# An antibody Fv against ribosomal protein L24

The target is 50S ribosomal protein L24 from Bertelyvirus.

Target sequence: MSPTEVKKKIKVGSRVRIRKGTPVFAEGHGDKPVRTVARPSWVNVNTLTPRGKVGWIGSGNKQYLVAIGAIEDMEDFS

Starting Fv, numbered sequentially along each chain: VH: DVQLQESGPSLVKPSQTLSLTCSVTGDSITNGFWSWIRKFPGNRLEYMGYVYYQGQTNYNPSLKSRISITRDTSKNQYYLDLNSVTTEDTATYYCANAEGDYWGQGTLVTVSA VL: DIVLTQSPATLSVTPGNSVSLSCRASQSVGTDLHWYQQKSHESPRLLIKFASTLESGIPSRFSGSGSGTDFTLSINSVETEDFGMYFCQQDLFLPFTFGGGTKLEIK

Computed backbone of the complex, before any changes:
Amino acid sequence: MSPTEVKKKIKVGSRVRIRKGTPVFAEGHGDKPVRTVARPSWVNVNTLTPRGKVGWIGSGNKQYLVAIGAIEDMEDFS
Amino acid sequence: DVQLQESGPSLVKPSQTLSLTCSVTGDSITNGFWSWIRKFPGNRLEYMGYVYYQGQTNYNPSLKSRISITRDTSKNQYYLDLNSVTTEDTATYYCANAEGDYWGQGTLVTVSA
Amino acid sequence: DIVLTQSPATLSVTPGNSVSLSCRASQSVGTDLHWYQQKSHESPRLLIKFASTLESGIPSRFSGSGSGTDFTLSINSVETEDFGMYFCQQDLFLPFTFGGGTKLEIK
């Protein structure tokens, strides 16, 4: 999916798939990735930012971020 | 061509709710991200939060229990409600698009008994 | 919270001279760092977005540089209309934060 298509459909609660090789950023670690996605992974969206980041709450109850362009697929649900 | 204008009371008593309106012309508030920012005495700025798309919000955690940002798309307006104010909430309040291209003129709100 | 530390707090300059203003982040923000000007009795005005991209309508004497934790706003040949407050702002991680500001004043 393109970033434009993702922006049009994505909302809080969307379940999205992050493409392999995507750097993942976490609060407390700045723009240095805490990991790179080893295989396509599903997350439940918690936030969108004005600068094109998609976030979820993960390990340690912390915010994790990827670029919106890293989303390759979304589940069709509300 | 986008213009934002804050409106609301300039004086609020402690423990009351501070309520402000941002009126937007030149663009639909259903497109993009719309924020509230305040400036305290002494030139400290605080990003309070924003509303986007279908009314989803993100709030500064320091305000999370007290802040509500809402909108009325038919009036092309969005709102700030801040509950249980204290004198520490005295500030100039700005509405702005979240990217910071367009700002209202700001409105000073004083919290005083 | 990401703390943005601006220095100096006050910078006195004679018009025509060039200056540099510093913004340092407590952790890397990549290039998600923006610069605002605020003159007395005015709203903030976006000058530089994404560390180095000049906003439309801003004079070319303004420029920005840096990435990660260290950022600089440069004003080549300061004009009298440039005096006021300058703030950096990050919007990589919530909560978004501003620096404490640098006051640019006439020497």
């Amino acid at each position: 999916m393109s970033p434009t298509e993702v922006k049009k459909k994505i909302k809080v609660g969307s379940r999205v798939r992050i493409r392999k090789g995507t750097p993942v950023f976490a609060e407390g670690h700045g723009d240095k990735p805490v990991r790179t996605v080893a295989r396509p992974s599903w997350v439940n969206v918690n936030t969108l930012t004005p600068r094109g980041k998609v976030g979820w709450i993960g390990s340690g109850n912390k915010q994790y971020l990827v670029a919106i362009g890293a989303i390759e697929d979304m589940e069709d649900f509300s | 061509d986008v213009q934002l204008q804050e409106s609301g009371p300039s004086l609020v008593k402690p423990s009351q709710t501070l309520s402000l309106t941002c009126s937007v012309t030149g663009d639909s508030i259903t497109n993009g991200f719309w924020s509230w920012i305040r400036k305290f005495p002494g030139n400290r700025l605080e990003y309070m939060g924003y509303v986007y798309y279908q009314g989803q919000t993100n709030y500064n955690p320091s305000l999370k229990s007290r802040i509500s940002i809402t909108r009325d798309t038919s009036k092309n307006q969005y709102y700030l409600d801040l509950n249980s104010v204290t004198t520490e909430d005295t500030a100039t309040y700005y509405c702005a698009n979240a990217e910071g291209d367009y700002w209202g003129q700001g409105t000073l709100v004083t919290v005083s008994a | 919270d990401i703390v943005l530390t601006q220095s100096p707090a006050t910078l006195s300059v004679t018009p025509g001279n060039s200056v540099s203003l510093s913004c340092r982040a407590s952790q890397s923000v990549g290039t998600d760092l923006h610069w605002y000007q605020q003159k007395s009795h005015e709203s903030p005005r976006l000058l530089i977005k994404f560390a180095s991209t000049l906003e439309s309508g801003i004079p070319s004497r303004f420029s920005g540089s840096g990435s990660g934790t260290d950022f600089t706003l440069s004003i080549n040949s300061v004009e009298t209309e440039d005096f006021g407050m300058y703030f950096c702002q990050q919007d990589l991680f919530l909560p978004f934060t501003f620096g404490g500001g640098t006051k640019l004043e006439i020497k």

Every structure and every effect here comes from computation, and none from experiment.

## Aromatic rings near the target's L48 and P50

We begin with heavy Y52→F, and predicted affinity is about the same as for the starting design, our reference. In CDR-H2, the tyrosine rests against target L48. Phenylalanine keeps that contact and also reaches target V12, so the hydroxyl seems dispensable.

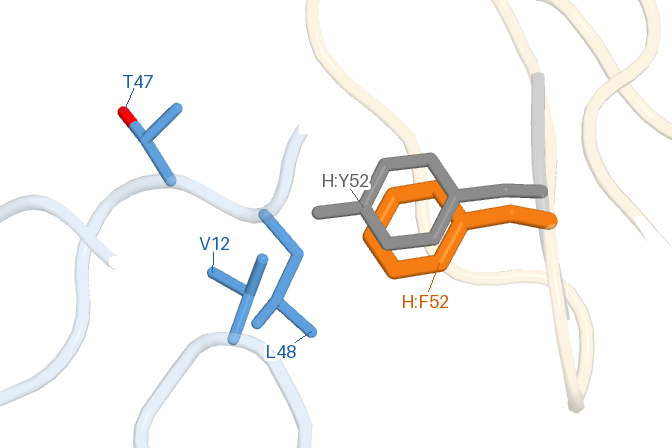
Heavy Y52→F near target V12, T47 and L48, with the old side chain gray, the new one orange and the target blue. Each close-up shows one of several predicted models, with close polar atoms joined by dashes; the text counts only contacts that most of the models share.

Heavy Y52→S + heavy A98→S also leaves predicted affinity essentially unchanged. Heavy S52 has no lasting contact with the target, while heavy S98, in CDR-H3, sits against target P50 as alanine did. Even the ring at heavy 52 looks optional, though a new hydrogen bond from heavy Q54 to the target K8 backbone may compensate.

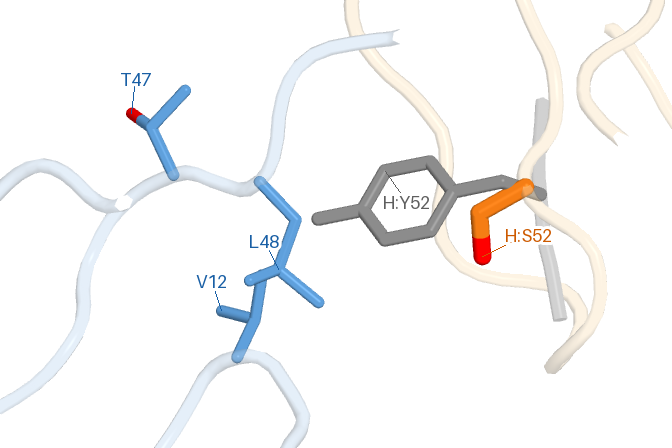
Heavy Y52→S with target V12, T47 and L48.

Light F96→Y makes little difference to predicted affinity. This CDR-L3 phenylalanine lies against target T49 and P50, which tyrosine only grazes. The extra hydroxyl brings no evident benefit, and we keep the reference.

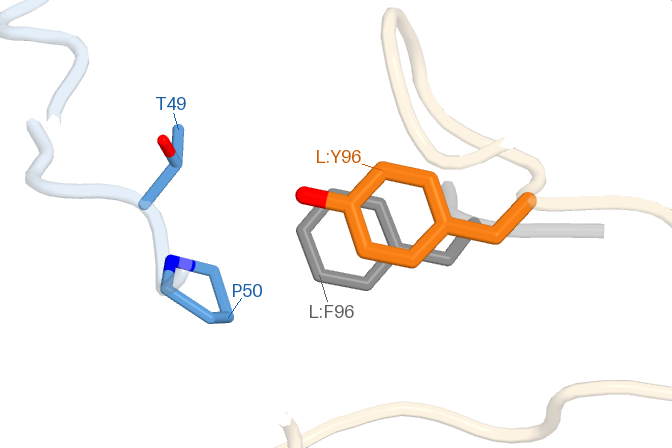
Light F96→Y beside target T49 and P50.

## The target's F25–D31 segment and the CDR-H2 flank

With light G30→D + light F93→Y, predicted affinity is lower. In the reference, the backbone of light G30 in CDR-L1 hydrogen-bonds to target D31, and light F93 in CDR-L3 lies across target F25, A26, E27, G30 and L65. The mutant cannot be placed reliably. An aspartate near target D31 could be repelled, but this pair alone cannot tell us which substitution matters.

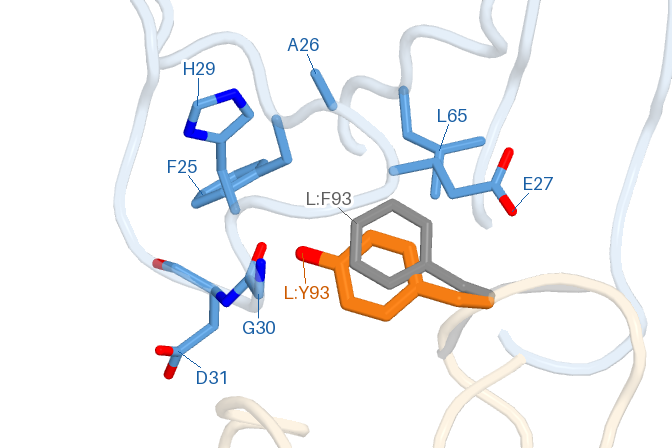
Light F93→Y laid onto the reference pose, with target F25, A26, E27, H29, G30, D31 and L65.

Now take light G30→N by itself: predicted affinity is again lower, and the binding pose is again uncertain. Asparagine is neutral, so charge cannot be the whole story. Glycine may provide the close approach or backbone shape needed for the bond to target D31.

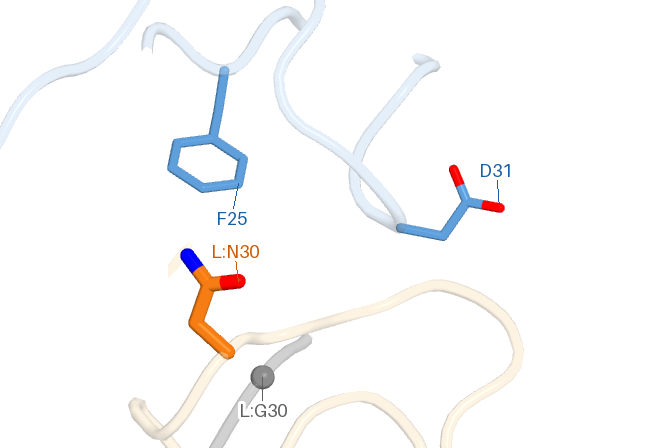
Light G30→N near target F25 and D31.

For heavy Y53→V, predicted affinity holds level. The CDR-H2 tyrosine leans on target L48, whereas valine merely brushes target I10. That ring's contact apparently contributes little.

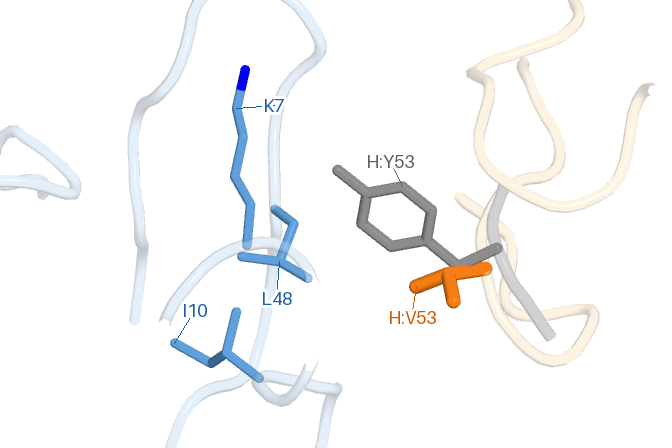
Heavy Y53→V with target K7, I10 and L48.

Light F93→R + light L94→Y gives lower predicted affinity. The first substitution replaces a broadly engaged ring with a flexible, charged chain. The second enlarges a residue that only skims target T47 and Q63. Either could disturb CDR-L3, and without a trustworthy pose we cannot say how.

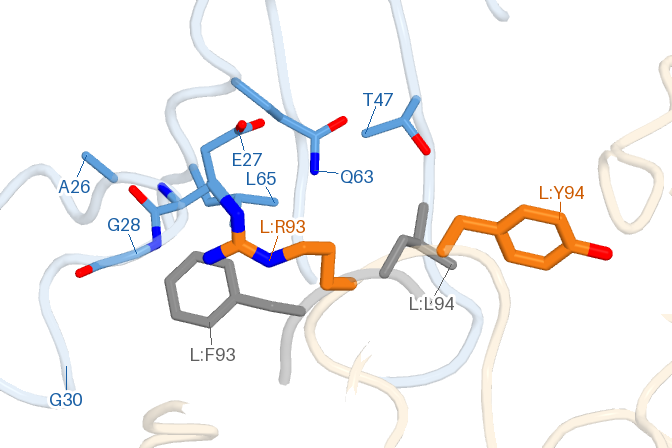
Light F93→R + light L94→Y with target A26, E27, G28, G30, T47, Q63 and L65.

Combine heavy Y52→S + light F93→Y, and predicted affinity matches the reference. Heavy S52 again lets go of target L48. Light Y93 gives up target F25 but keeps the ring's other contacts and hydrogen-bonds to the backbone of target A26 and G30. Since tyrosine is tolerated here, light G30→D is the likelier cause of the earlier drop.

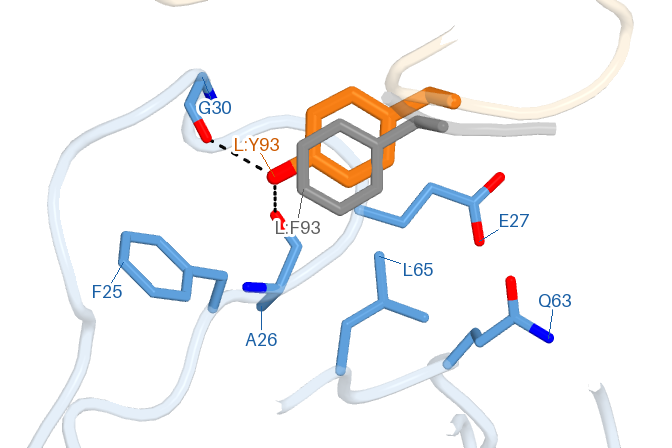
Light F93→Y among target F25, A26, E27, G30, Q63 and L65.

## The heavy loops and CDR-L3

Heavy Q56→S has higher predicted affinity. The CDR-H2 glutamine simply rests on target V12; serine keeps that contact and adds a hydrogen bond to its backbone. Nearby, heavy Q54 bonds to the target K8 backbone, although CDR-L1 loses hydrogen bonds. A shorter side chain may let CDR-H2 settle against the target's main chain. This mutant becomes the reference.

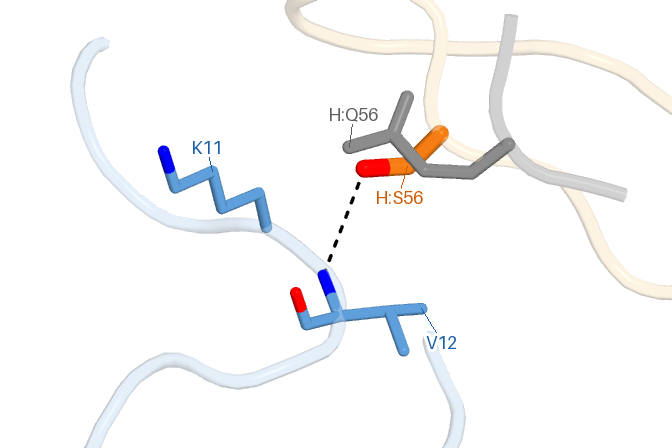
Heavy Q56→S beside target K11 and V12.

On that background, heavy E99→T + light F93→W moves predicted affinity higher. In CDR-H3, threonine loses the glutamate's backbone bond to target R51 but lies against both P50 and R51. Tryptophan covers target A26, E27, Q63 and L65, adds F25, and hydrogen-bonds to the target G30 backbone. Its broad ring and NH donor plausibly suit this mixed surface, but we cannot divide the credit. We keep both substitutions, even though the heavy S56 bond to target V12 disappears.

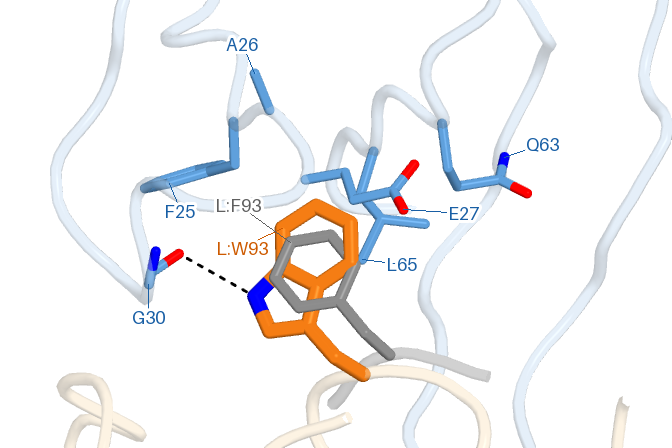
Light F93→W among target F25, A26, E27, G30, Q63 and L65.

Predicted affinity hardly moves with heavy Y52→D. In the current reference, the tyrosine both contacts target L48 and bonds to its backbone; aspartate scarcely reaches L48 or V12. Heavy Y53 picks up a bond to the target I10 backbone, perhaps offsetting the loss. The reference stands.

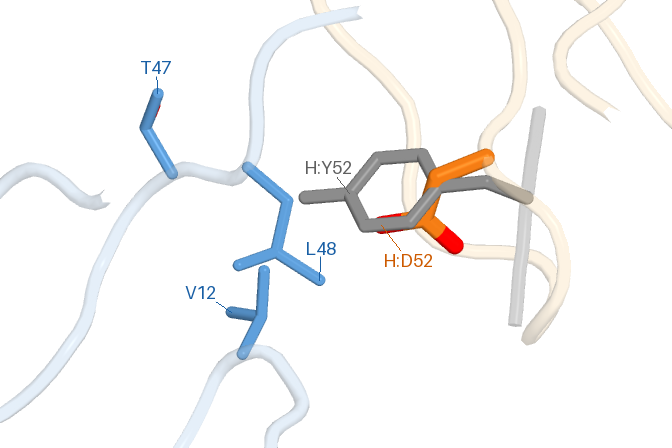
Heavy Y52→D with target V12, T47 and L48.

## The target's T47–R51 stretch and the light loops

Heavy F33→R + light Q27→L sends predicted affinity far lower. The CDR-H1 phenylalanine spans target L48, T49 and P50, while arginine retains only P50. In CDR-L1, leucine keeps the glutamine's contact with target G28 and adds G30. Losing a ring from a largely nonpolar patch is the more persuasive explanation, though the pair does not prove it.

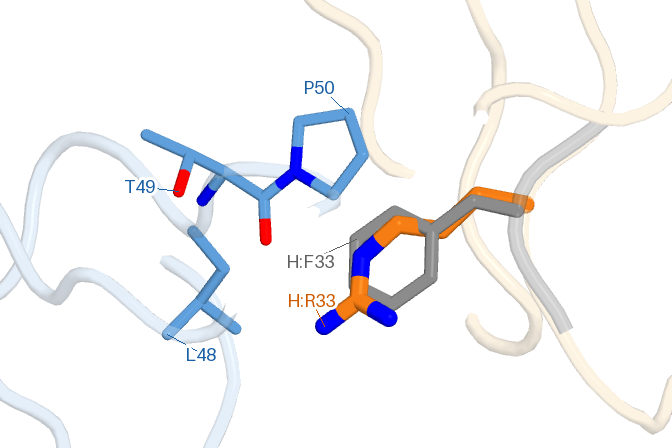
Heavy F33→R against target L48, T49 and P50.

Predicted affinity is also much lower for heavy F33→Y + heavy Y50→V. Heavy Y33 likewise holds only target P50. In CDR-H2, heavy Y50 bonds to the target L48 backbone and rests on P50, and valine does neither. Both substitutions thin out the same patch, so either or both may be responsible.

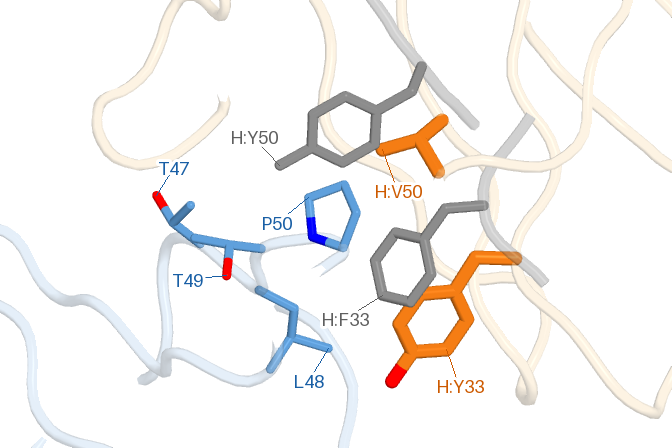
Heavy F33→Y + heavy Y50→V with target T47, L48, T49 and P50.

With light L94→M, predicted affinity comes out higher. Leucine hardly reaches target T47, and methionine makes no consistent contact, so direct contacts do not explain the gain. Light Q27 and light L92 both pick up interactions with target G30, which may reflect a shift in the light loops. This is our new reference.

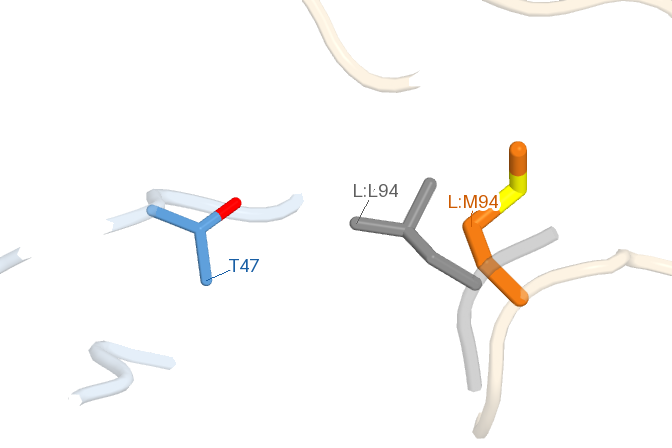
Light L94→M near target T47.

Light S28→D + light D91→Q yields far lower predicted affinity. In CDR-L1, the serine hydrogen-bonds to target D31, including backbone to backbone; aspartate loses those bonds and puts a negative charge near another. In CDR-L3, glutamine still contacts and hydrogen-bonds to target R51 but cannot form the salt bridge. Both changes look electrostatically unfavorable, and their shares are unknown.

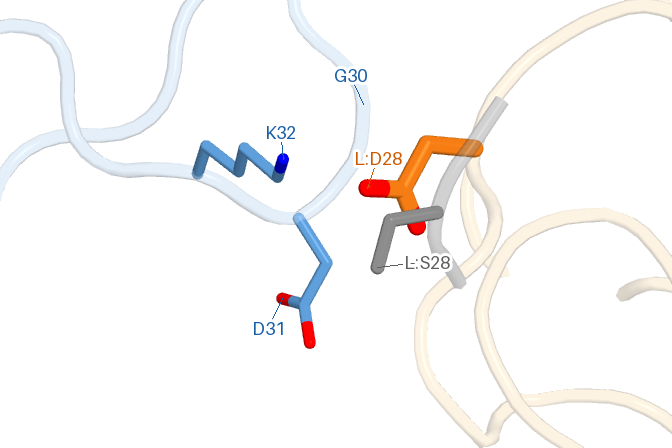
Light S28→D near target G30, D31 and K32.

For heavy Y50→F + light L92→A, predicted affinity is much lower. Heavy F50 stays on target P50 but lacks the hydroxyl to bond to the L48 backbone. In CDR-L3, light L92 rests on target G30 and D31, whereas alanine only brushes L65. The lost bond, the lost bulk or both could account for the drop.

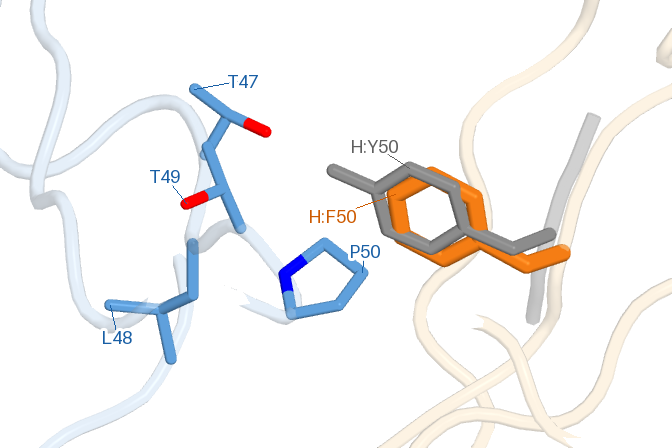
Heavy Y50→F with target T47, L48, T49 and P50.

Heavy Y53→N + light L92→F gives higher predicted affinity. Asparagine trades the tyrosine's contact with target L48 for hydrogen bonds to the backbone of target K7, K8 and I10, at the end of a helix. Light F92 leaves target G30, keeps D31, and reaches F25, K53 and L65. An amide seems well matched to exposed backbone, and a ring to the nonpolar surface, though neither is tested alone. We carry both forward.

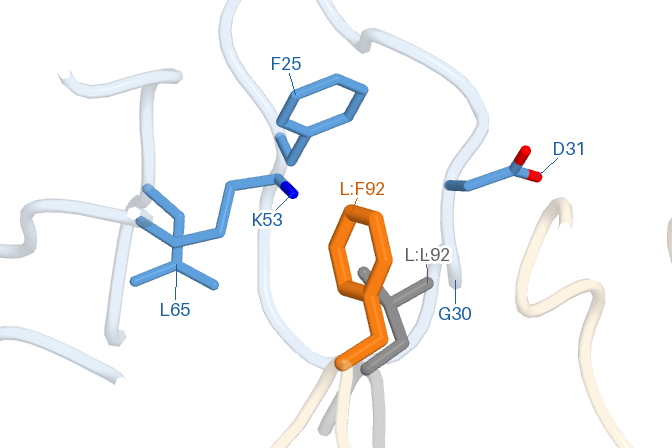
Light L92→F among target F25, G30, D31, K53 and L65.

## What this target asks of a binder

That mutant is the best design overall, with a confidently modelled interface and far higher predicted affinity than the start. It carries heavy Y53→N + Q56→S + E99→T and light L92→F + F93→W + L94→M.

Final Fv: VH: DVQLQESGPSLVKPSQTLSLTCSVTGDSITNGFWSWIRKFPGNRLEYMGYVYNQGSTNYNPSLKSRISITRDTSKNQYYLDLNSVTTEDTATYYCANATGDYWGQGTLVTVSA VL: DIVLTQSPATLSVTPGNSVSLSCRASQSVGTDLHWYQQKSHESPRLLIKFASTLESGIPSRFSGSGSGTDFTLSINSVETEDFGMYFCQQDFWMPFTFGGGTKLEIK

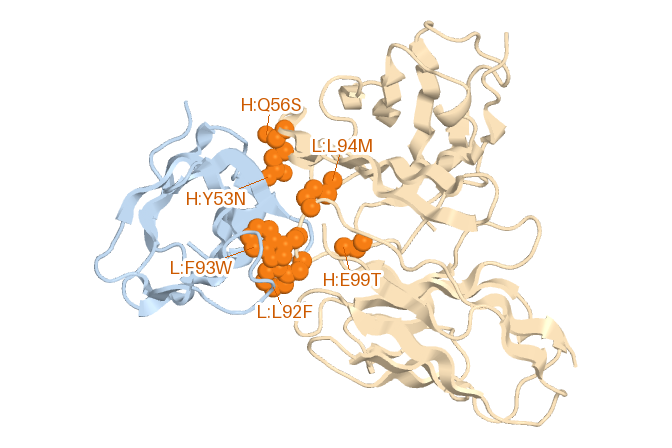
The final complex, with the target pale blue, the binder pale orange and the side chains that differ from the start as orange spheres.

The predictions favor aromatic cover for the target's L48–P50 stretch: phenylalanine at heavy 33, and tyrosine at heavy 50 to reach the L48 backbone. They also favor large rings at light 92 and 93 against target F25 and L65, and compact polar residues at heavy 53 and 56 along the target's K7–V12 backbone. Heavy T99 and light M94 belong to improved mutants, but their roles are less clear, and heavy 52 tolerates very different side chains.

The favored designs meet the target's positive charges with aspartates, light D91 for R51 and light D32 for K53, and hold target D31 with light S28 and light G30.

The predictions argue against enlarging light G30. With less certainty, because the evidence comes from paired substitutions, they also discourage acids near target D31, arginine in place of the rings at heavy 33 or light 93, shrinking light 92, and giving up either the heavy Y50 hydroxyl or the salt bridge to target R51.